# Designing an antibody Fv against a Micromonosporaceae protein

The target was a putative membrane protein from Micromonosporaceae, or possibly one domain of it: MTFASSVELLVRQISHWTPARWRGHADAVRALVQVLADAGADAEGLPRRGVPTLPDTALADQVRVLAADLMAAHPPPDVLERVEADVTALRHALRDS

The starting Fv, numbered sequentially along each chain, was: VH: EVQLVESGGGLVQPGGSLRLSCAASGFNFILAFIHWVRQAPGKGLEWVGLIFLLLGLTIYDPKFQDRATISADNSKNTAYLQMNSLRAEDTAVYYCARSLDNGLDYWGQGTLVTVSS VL: DIQMTQSPSSLSASVGDRVTITCRASRDIDDFLNWYQQKPGKAPKVLIYYADSLEEGVPSRFSGSGSGTDYTLTISSLQPEDFATYYCLQSVNFQYTFGQGTKVEIK

Folding the sequences together gives this model.
């Protein structure tokens, strides 16, 4: 499964979550948002920075934007494989919860 | 019920190390953030760092980054704090705490580490 | 790094008083601020998360307010069980910083 496909599955999964569904899960998704941002900064040779904190309902869009930015930065294949594994692990953990 | 239990405190000599355990139960350990917070006698709370095991994420306050290591073992629902090069100012009660939604909502009872010659 | 300045360091008050405690962040923390109560020999207990959301089971005399860099915990009518030390905690971007604490003592 490609990185782009795994991201799309996660984004679809969380895009329409209610506040109740987000309860206990928002910080896990924010952690992935930060992983994506860090990988993107590394690929561009830029310093890592904290991602702006947005409401739960914006998290799916943050994931989409940061994943697109990461892909556009042309990261090493091993970095992309590791981040894809993180996306997949989060998708499965959220579905099973 | 959610429980966190710290252990491994005691007397340590200056220059020594501590290794503390935080045994967790009553919640999904891999989806939680486990934090270490310390409090020197008569002093305020001081955040040491966190682990989010699902993504292998560890984050430290910069003050501790060079000598603290936080790890976890999901099969035991247990997080660990290792700190090296201990000094008298590291004497404190060490707490572990959980967060899911950006608050430290459950805390352990704490374990005392005394650094003294 | 975000620094938190909590004031006052201590205060003396009587039962029934309105008590106000403030925290100032060195930069905007987007309401990612929590308030904790700690009694001697005990672990801290969360009172308020997201600046103004009251934790379940916490009495309604506790309230949080503020935005940006300036946040306030208010106890509208102090009760005997409220004599404790109070801490704010900022939690932006998985970096956690406590204020230095405010000890509320009986007058």
């Amino acid at each position: 499964m490609t990185f782009a496909s795994s991201v799309e599955l996660l984004v679809r999964q969380i895009s329409h979550w209610t506040p109740a569904r987000w309860r206990g899960h928002a910080d896990a998704v924010r952690a992935l948002v930060q992983v994506l941002a860090d990988a993107g900064a590394d690929a561009e040779g830029l310093p890592r920075r904290g991602v702006p904190t947005l409401p739960d309902t914006a998290l799916a869009d943050q994931v989409r934007v940061l994943a697109a930015d990461l892909m556009a930065a042309h990261p090493p294949p091993d970095v992309l494989e590791r981040v894809e594994a993180d996306v997949t692990a989060l998708r499965h953990a959220l579905r099973d919860s | 019920e959610v429980q966190l239990v710290e252990s491994g405190g005691g007397l340590v000599q200056p220059g020594g190390s501590l290794r503390l355990s935080c045994a967790a139960s009553g919640f999904n350990f891999i989806l939680a953030f486990i934090h270490w917070v310390r409090q020197a006698p008569g002093k305020g709370l001081e955040w040491v760092g966190l682990i989010f095991l699902l993504l292998g994420l560890t984050i430290y306050d910069p003050k501790f980054q060079d000598r603290a290591t936080i790890s976890a073992d999901n099969s035991k629902n247990t997080a660990y704090l290792q700190m090296n090069s201990l000094r008298a100012e590291d004497t404190a009660v060490y707490y572990c705490a959980r967060s899911l939604d950006n608050g430290l909502d459950y805390w352990g009872q704490g374990t005392l580490v005394t650094v003294s010659s | 790094d975000i620094q938190m300045t909590q004031s006052p360091s201590s205060l003396s008050a009587s039962v029934g008083d309105r008590v106000t405690i403030t925290c100032r962040a060195s930069r905007d923390i987007d309401d990612f601020l929590n308030w904790y109560q700690q009694k001697p020999g005990k672990a801290p207990k969360v009172l308020i998360y997201y600046a103004d959301s009251l934790e379940e089971g916490v009495p309604s005399r506790f309230s949080g307010s503020g935005s940006g860099t300036d946040y306030t915990l208010t106890i509208s009518s102090l009760q005997p069980e409220d004599f404790a030390t109070y801490y704010c905690l900022q939690s932006v971007n998985f970096q956690y910083t406590f204020g230095q604490g405010t000890k509320v003592e009986i007058k």

All structures and outcomes here came from comparing computer predictions, and none was measured.

## Light CDR-L2 and CDR-L3

The first design carried light Y50F, at a CDR-L2 tyrosine that had no consistent contact with the target. Computed binding was essentially unchanged, and the starting design remained the incumbent, the best so far. Phenylalanine found no lasting partner either, which suggested that the hydroxyl had little to do at this interface.

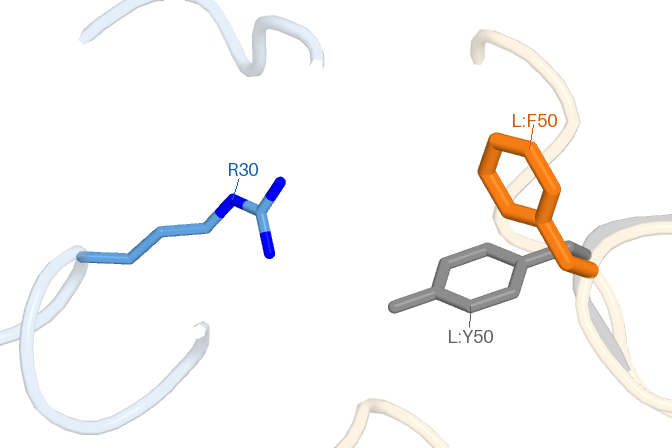
Light Y50F is shown near target Arg30, with the old side chain in gray, the new one in orange and the target in blue. In every panel, a dashed line is a polar contact in that particular model; the description keeps to bonds found in a majority of the models.

Light F94K replaced a CDR-L3 phenylalanine that lay against target Asp27, Arg30 and Ala31. Computed binding went down sharply, and the edit was dropped. The lysine formed a salt bridge with target Asp27, but the ring's packing was gone, and heavy Phe33 lost touch with target Ala28. A charge pair must pay for shedding water, and this one probably could not make up for a broad nonpolar contact.

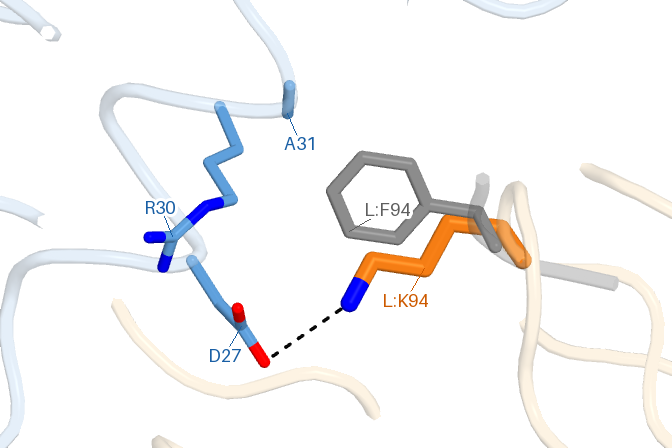
Light F94K is shown with target Asp27, Arg30 and Ala31.

## The third loops of both chains

In CDR-H3, heavy N102S shortened a residue whose backbone was hydrogen-bonded to target Asp27. Computed binding went up, and this design became the incumbent. Serine made the same backbone bond, so the contacts did not explain the gain.

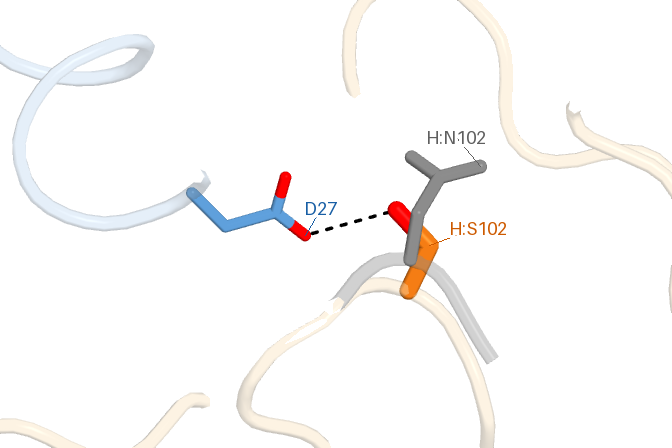
Heavy N102S is shown beside target Asp27.

The next design added light V92Y, at a CDR-L3 valine that only grazed target Thr53. The edit raised computed binding and was carried forward with heavy N102S. The tyrosine rested against Pro52 and Thr53 in a target loop. Across the interface, heavy Leu55 gained contact with target Val35, and heavy Leu57 with target Ala31 and Gln34, although some contacts were lost, including a hydrogen bond from light Asn93 to the backbone of target Val51. Aromatic rings often stack well on proline, and the larger side chain probably reached a surface that valine could not.

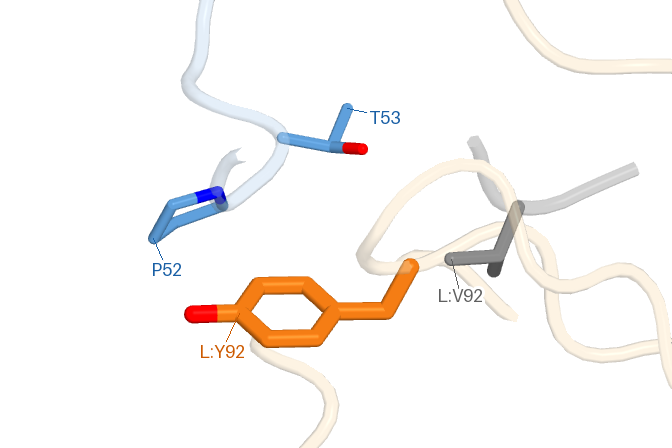
Light V92Y is shown with target Pro52 and Thr53.

## Heavy CDR-H2 and light CDR-L3

Heavy L57M altered a CDR-H2 leucine that sat against Ala31 and Gln34 on a target helix. Computed binding fell, so the leucine stayed. Methionine touched the same residues and some contacts appeared elsewhere, but heavy Ser99 and Leu100 lost their hydrogen bonds to target Asp27. The longer, more flexible side chain may have seated the heavy chain differently, at a cost to CDR-H3.

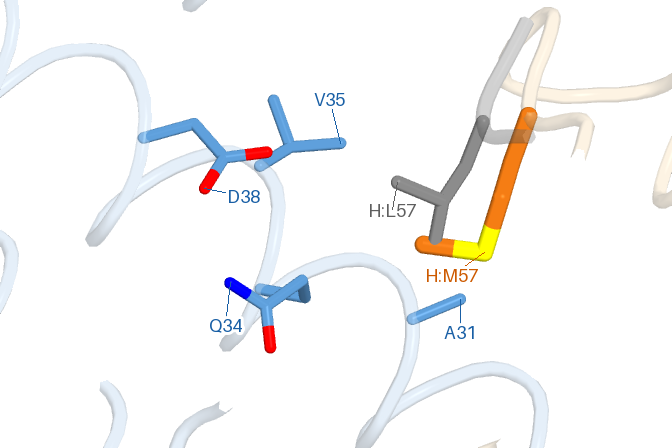
Heavy L57M is shown with target Ala31, Gln34, Val35 and Asp38.

Light S91N enlarged a CDR-L3 serine whose backbone formed a hydrogen bond with target Thr53. This design had lower computed binding than the incumbent and was set aside. The asparagine made no persistent target contact, and heavy Ser99 lost its bond to target Asp27, among other shifts. A small side chain here may have helped the loop hold its backbone within reach of the target.

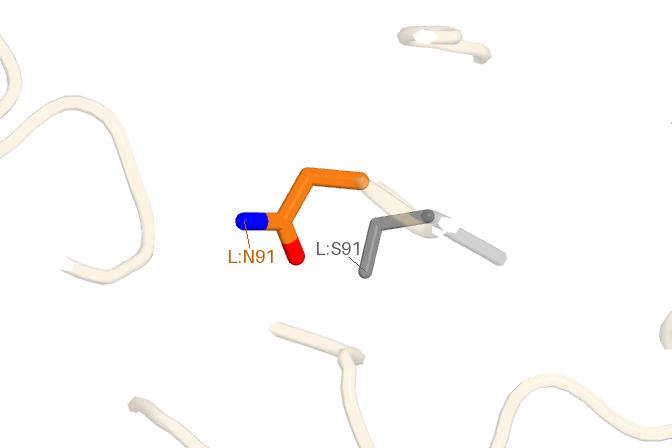
Light S91N is shown with no target residue close enough to be drawn.

## Heavy CDR-H3 and light CDR-L1

Heavy D101L put leucine in place of a CDR-H3 aspartate. The aspartate had touched target Gly24, hydrogen-bonded to the backbone of target Gly24 and Ala26, and bonded through its own backbone to target Asp27. Computed binding dropped steeply, and the incumbent stood. The variant could not be placed reliably on the target, so no new contacts could be read. Leucine is branched much like aspartate but its side chain cannot form hydrogen bonds, so it probably left polar target groups without a partner.

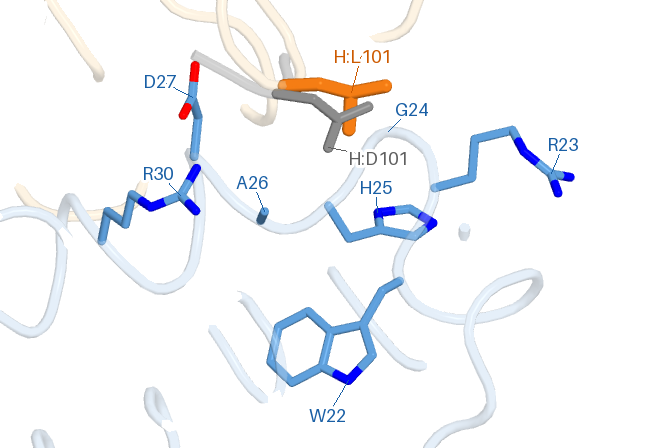
Heavy D101L is laid onto the earlier design's pose, with target Trp22, Arg23, Gly24, His25, Ala26, Asp27 and Arg30.

In CDR-L1, light F32D replaced a ring that leaned on target Thr53 and Leu54. Computed binding went down, and the phenylalanine was retained. Aspartate made a hydrogen bond to target Thr53 in place of that packing, while heavy Leu57 came away from target Ala31 and Gln34. As at light position 94, a new polar interaction seemed to be worth less than the aromatic surface it replaced.

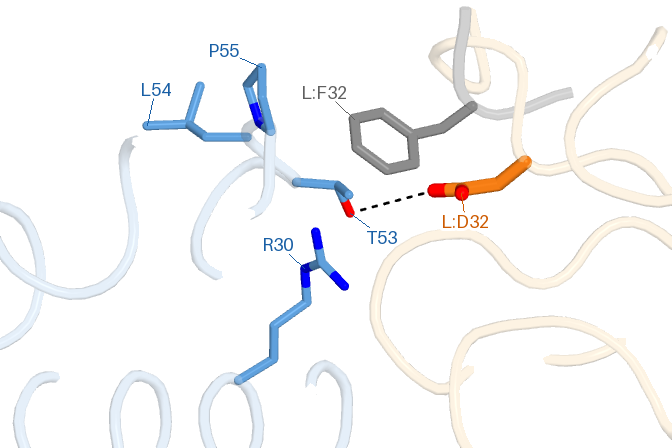
Light F32D is shown with target Arg30, Thr53, Leu54 and Pro55.

## The target helix at Ala31 and loop at Pro52

Heavy L57N exchanged the leucine lying on target Ala31 and Gln34 for a polar residue of similar size. The result was a large fall in computed binding, and the edit was discarded. Asparagine only brushed target Ala31 and Val35, and nearby heavy Leu55 lost its hold on target Ala31, Leu32 and Val35. These leucines probably worked together as a hydrophobic patch. Taken with the milder loss for methionine, this suggested that nonpolar character mattered most at heavy position 57, and that shape mattered too.

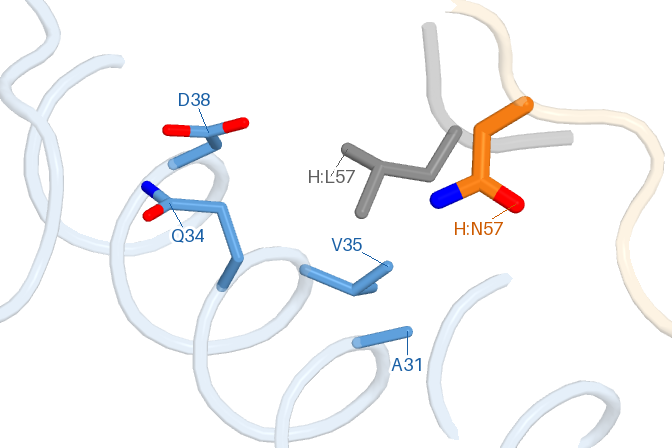
Heavy L57N is shown with target Ala31, Gln34, Val35 and Asp38.

Light Y92D changed the tyrosine that covered target Pro52 and Thr53. Computed binding declined, leaving the incumbent in place. The aspartate hydrogen-bonded to target Thr53 but no longer lay against the proline. Some contacts that had arrived with the tyrosine also vanished, including that of heavy Leu55 with target Val35. Neither valine nor aspartate matched tyrosine here, most likely because neither could spread across this part of the target loop.

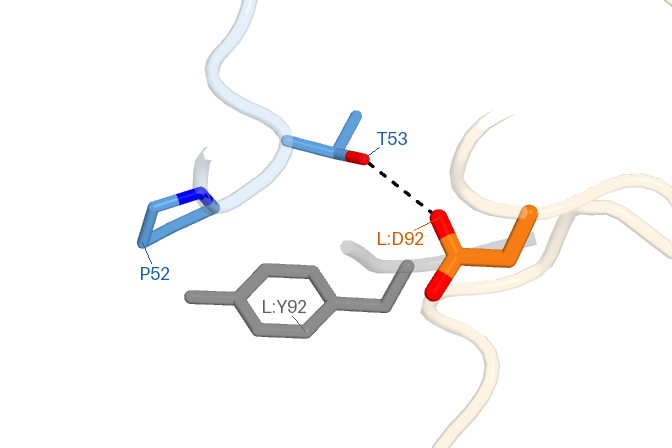
Light Y92D is shown with target Pro52 and Thr53.

## The target helix at Ala89 and Leu90

Heavy L54W introduced tryptophan where a CDR-H2 leucine nestled against target Ala89 and Leu90. Computed binding went far down, and the design was not kept. No dependable model of the complex emerged. The indole may have been too bulky for the space beside the helix, though there were no contacts from which to confirm this.

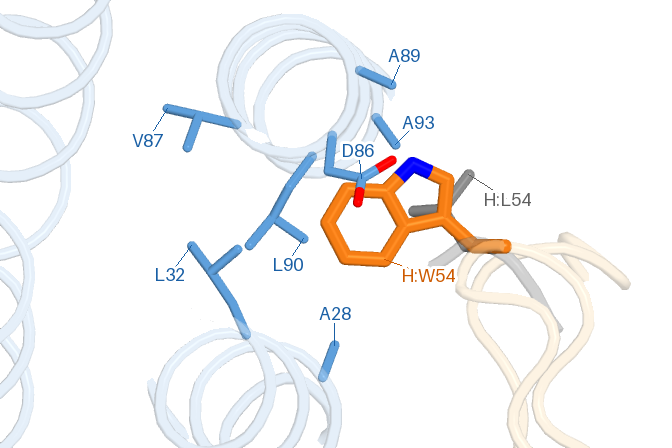
Heavy L54W is shown with target Ala28, Leu32, Asp86, Val87, Ala89, Leu90 and Ala93.

Heavy L54R replaced the same leucine, on target Ala89 and Leu90, with arginine. Here too computed binding fell a long way, and the incumbent held. Arginine still reached both residues, but backbone hydrogen bonds were lost from heavy Leu100 and Asp101 to target Asp27, and from light Asn93 to target Thr53. Fitting a long, charged side chain onto a nonpolar patch may have displaced the other loops. Both replacements were larger than leucine, which was consistent with a site of limited room.

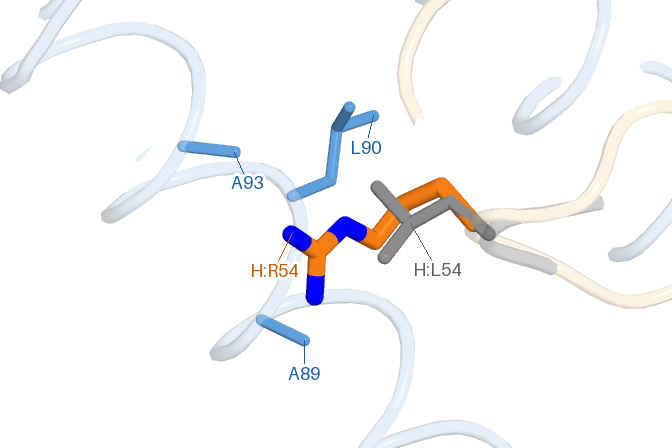
Heavy L54R is shown with target Ala89, Leu90 and Ala93.

## Heavy CDR-H3 beside target Gly24

Heavy D101N swapped a carboxylate for an amide at the residue that touched target Gly24, bonded to the backbone of target Gly24 and Ala26, and used its own backbone to reach target Asp27. Computed binding rose, making this design the new incumbent.

The asparagine kept the backbone bond to target Asp27, settled against target Arg23 and Ala26, and formed hydrogen bonds with target Arg30, Asp56 and the backbone of Trp22. Heavy Leu100 gained a backbone bond with target Ala26 while giving up one to Asp27, and light Tyr49 gained a hydrogen bond to target Arg23. An amide can both donate and accept hydrogen bonds, and it brings no negative charge near target Asp27 and Asp56. Since leucine had also removed the charge and fared badly, the likely advantage lay in being neutral while still polar.

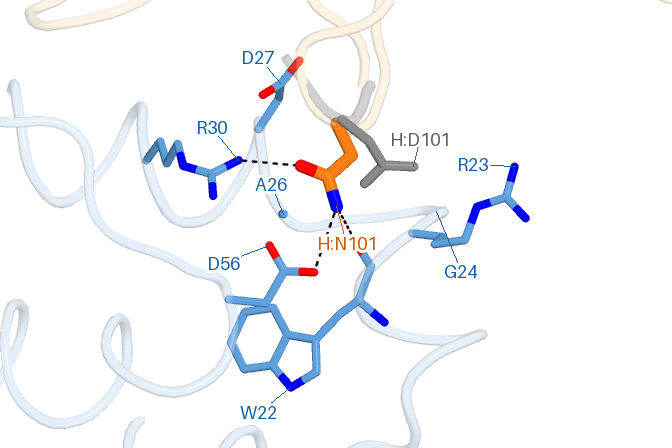
Heavy D101N is shown with target Trp22, Arg23, Gly24, Ala26, Asp27, Arg30 and Asp56.

## Heavy CDR-H2 and the light framework

Heavy T58I changed a CDR-H2 threonine that had no regular partner on the target. Computed binding stayed about level, and the edit was not adopted. Isoleucine did not engage the target either, which probably explained why this position tolerated a change in polarity when neighbouring heavy Leu57 had not.

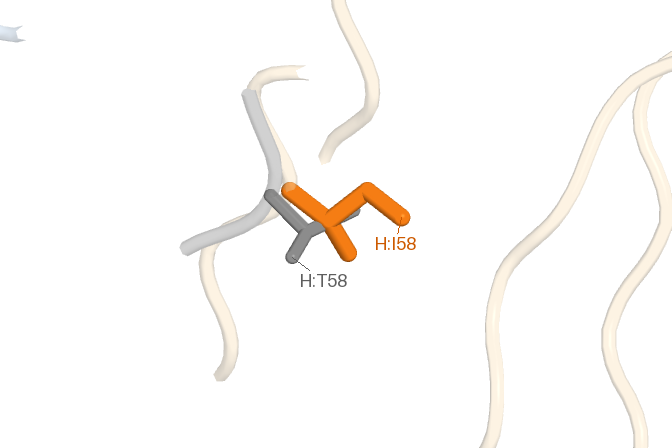
Heavy T58I is shown with no target residue near enough to be drawn.

Light Y49L replaced a framework tyrosine that both lay against target Arg23 and hydrogen-bonded to it. Computed binding hardly moved, and the incumbent kept its tyrosine. Leucine made no stable target contact, so the tyrosine's interactions apparently added little. A contact seen in a model need not be one on which the interface depends.

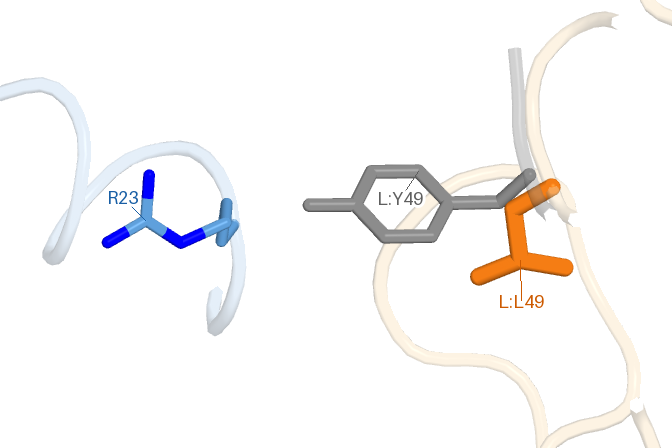
Light Y49L is shown beside target Arg23.

## The whole interface

The best design combined heavy N102S, light V92Y and heavy D101N: VH: EVQLVESGGGLVQPGGSLRLSCAASGFNFILAFIHWVRQAPGKGLEWVGLIFLLLGLTIYDPKFQDRATISADNSKNTAYLQMNSLRAEDTAVYYCARSLNSGLDYWGQGTLVTVSS VL: DIQMTQSPSSLSASVGDRVTITCRASRDIDDFLNWYQQKPGKAPKVLIYYADSLEEGVPSRFSGSGSGTDYTLTISSLQPEDFATYYCLQSYNFQYTFGQGTKVEIK

Its computed binding was far above that of the starting design, and its interface was predicted with confidence.

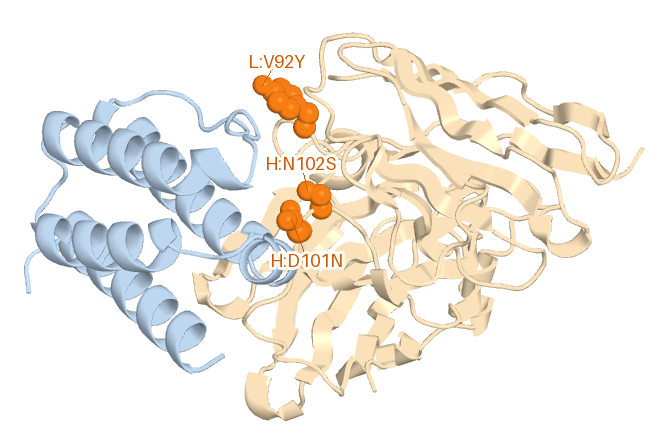
The final complex is shown with the target in pale blue, the binder in pale orange, and heavy Asn101, heavy Ser102 and light Tyr92 as orange spheres.

Against the target's helices, the predictions favored a nonpolar heavy-chain surface. Leucine was preferred at heavy position 54, on target Ala89 and Leu90, and at heavy position 57, on target Ala31 and Gln34. Heavy Leu31, Phe33, Phe52 and Leu55 completed this surface in the model, although no edit tested them.

Around target Asp27, the predictions favored a polar CDR-H3, with heavy residues 99 to 102 supplying hydrogen bonds, many through their backbone. A neutral amide did best at heavy position 101, and serine did better than asparagine at 102. On the light chain, aromatic rings were preferred: Phe32 and Tyr92 on the target loop from Pro52 to Leu54, and Phe94 against target Arg30 and Gln34. Light positions 49 and 50 and heavy position 58 were indifferent to the edits tried.

The changes to avoid, by these predictions, were trading those light-chain rings for charged residues, enlarging heavy Leu54 or light Ser91, making heavy Leu57 polar or more flexible, and putting a nonpolar side chain at heavy position 101.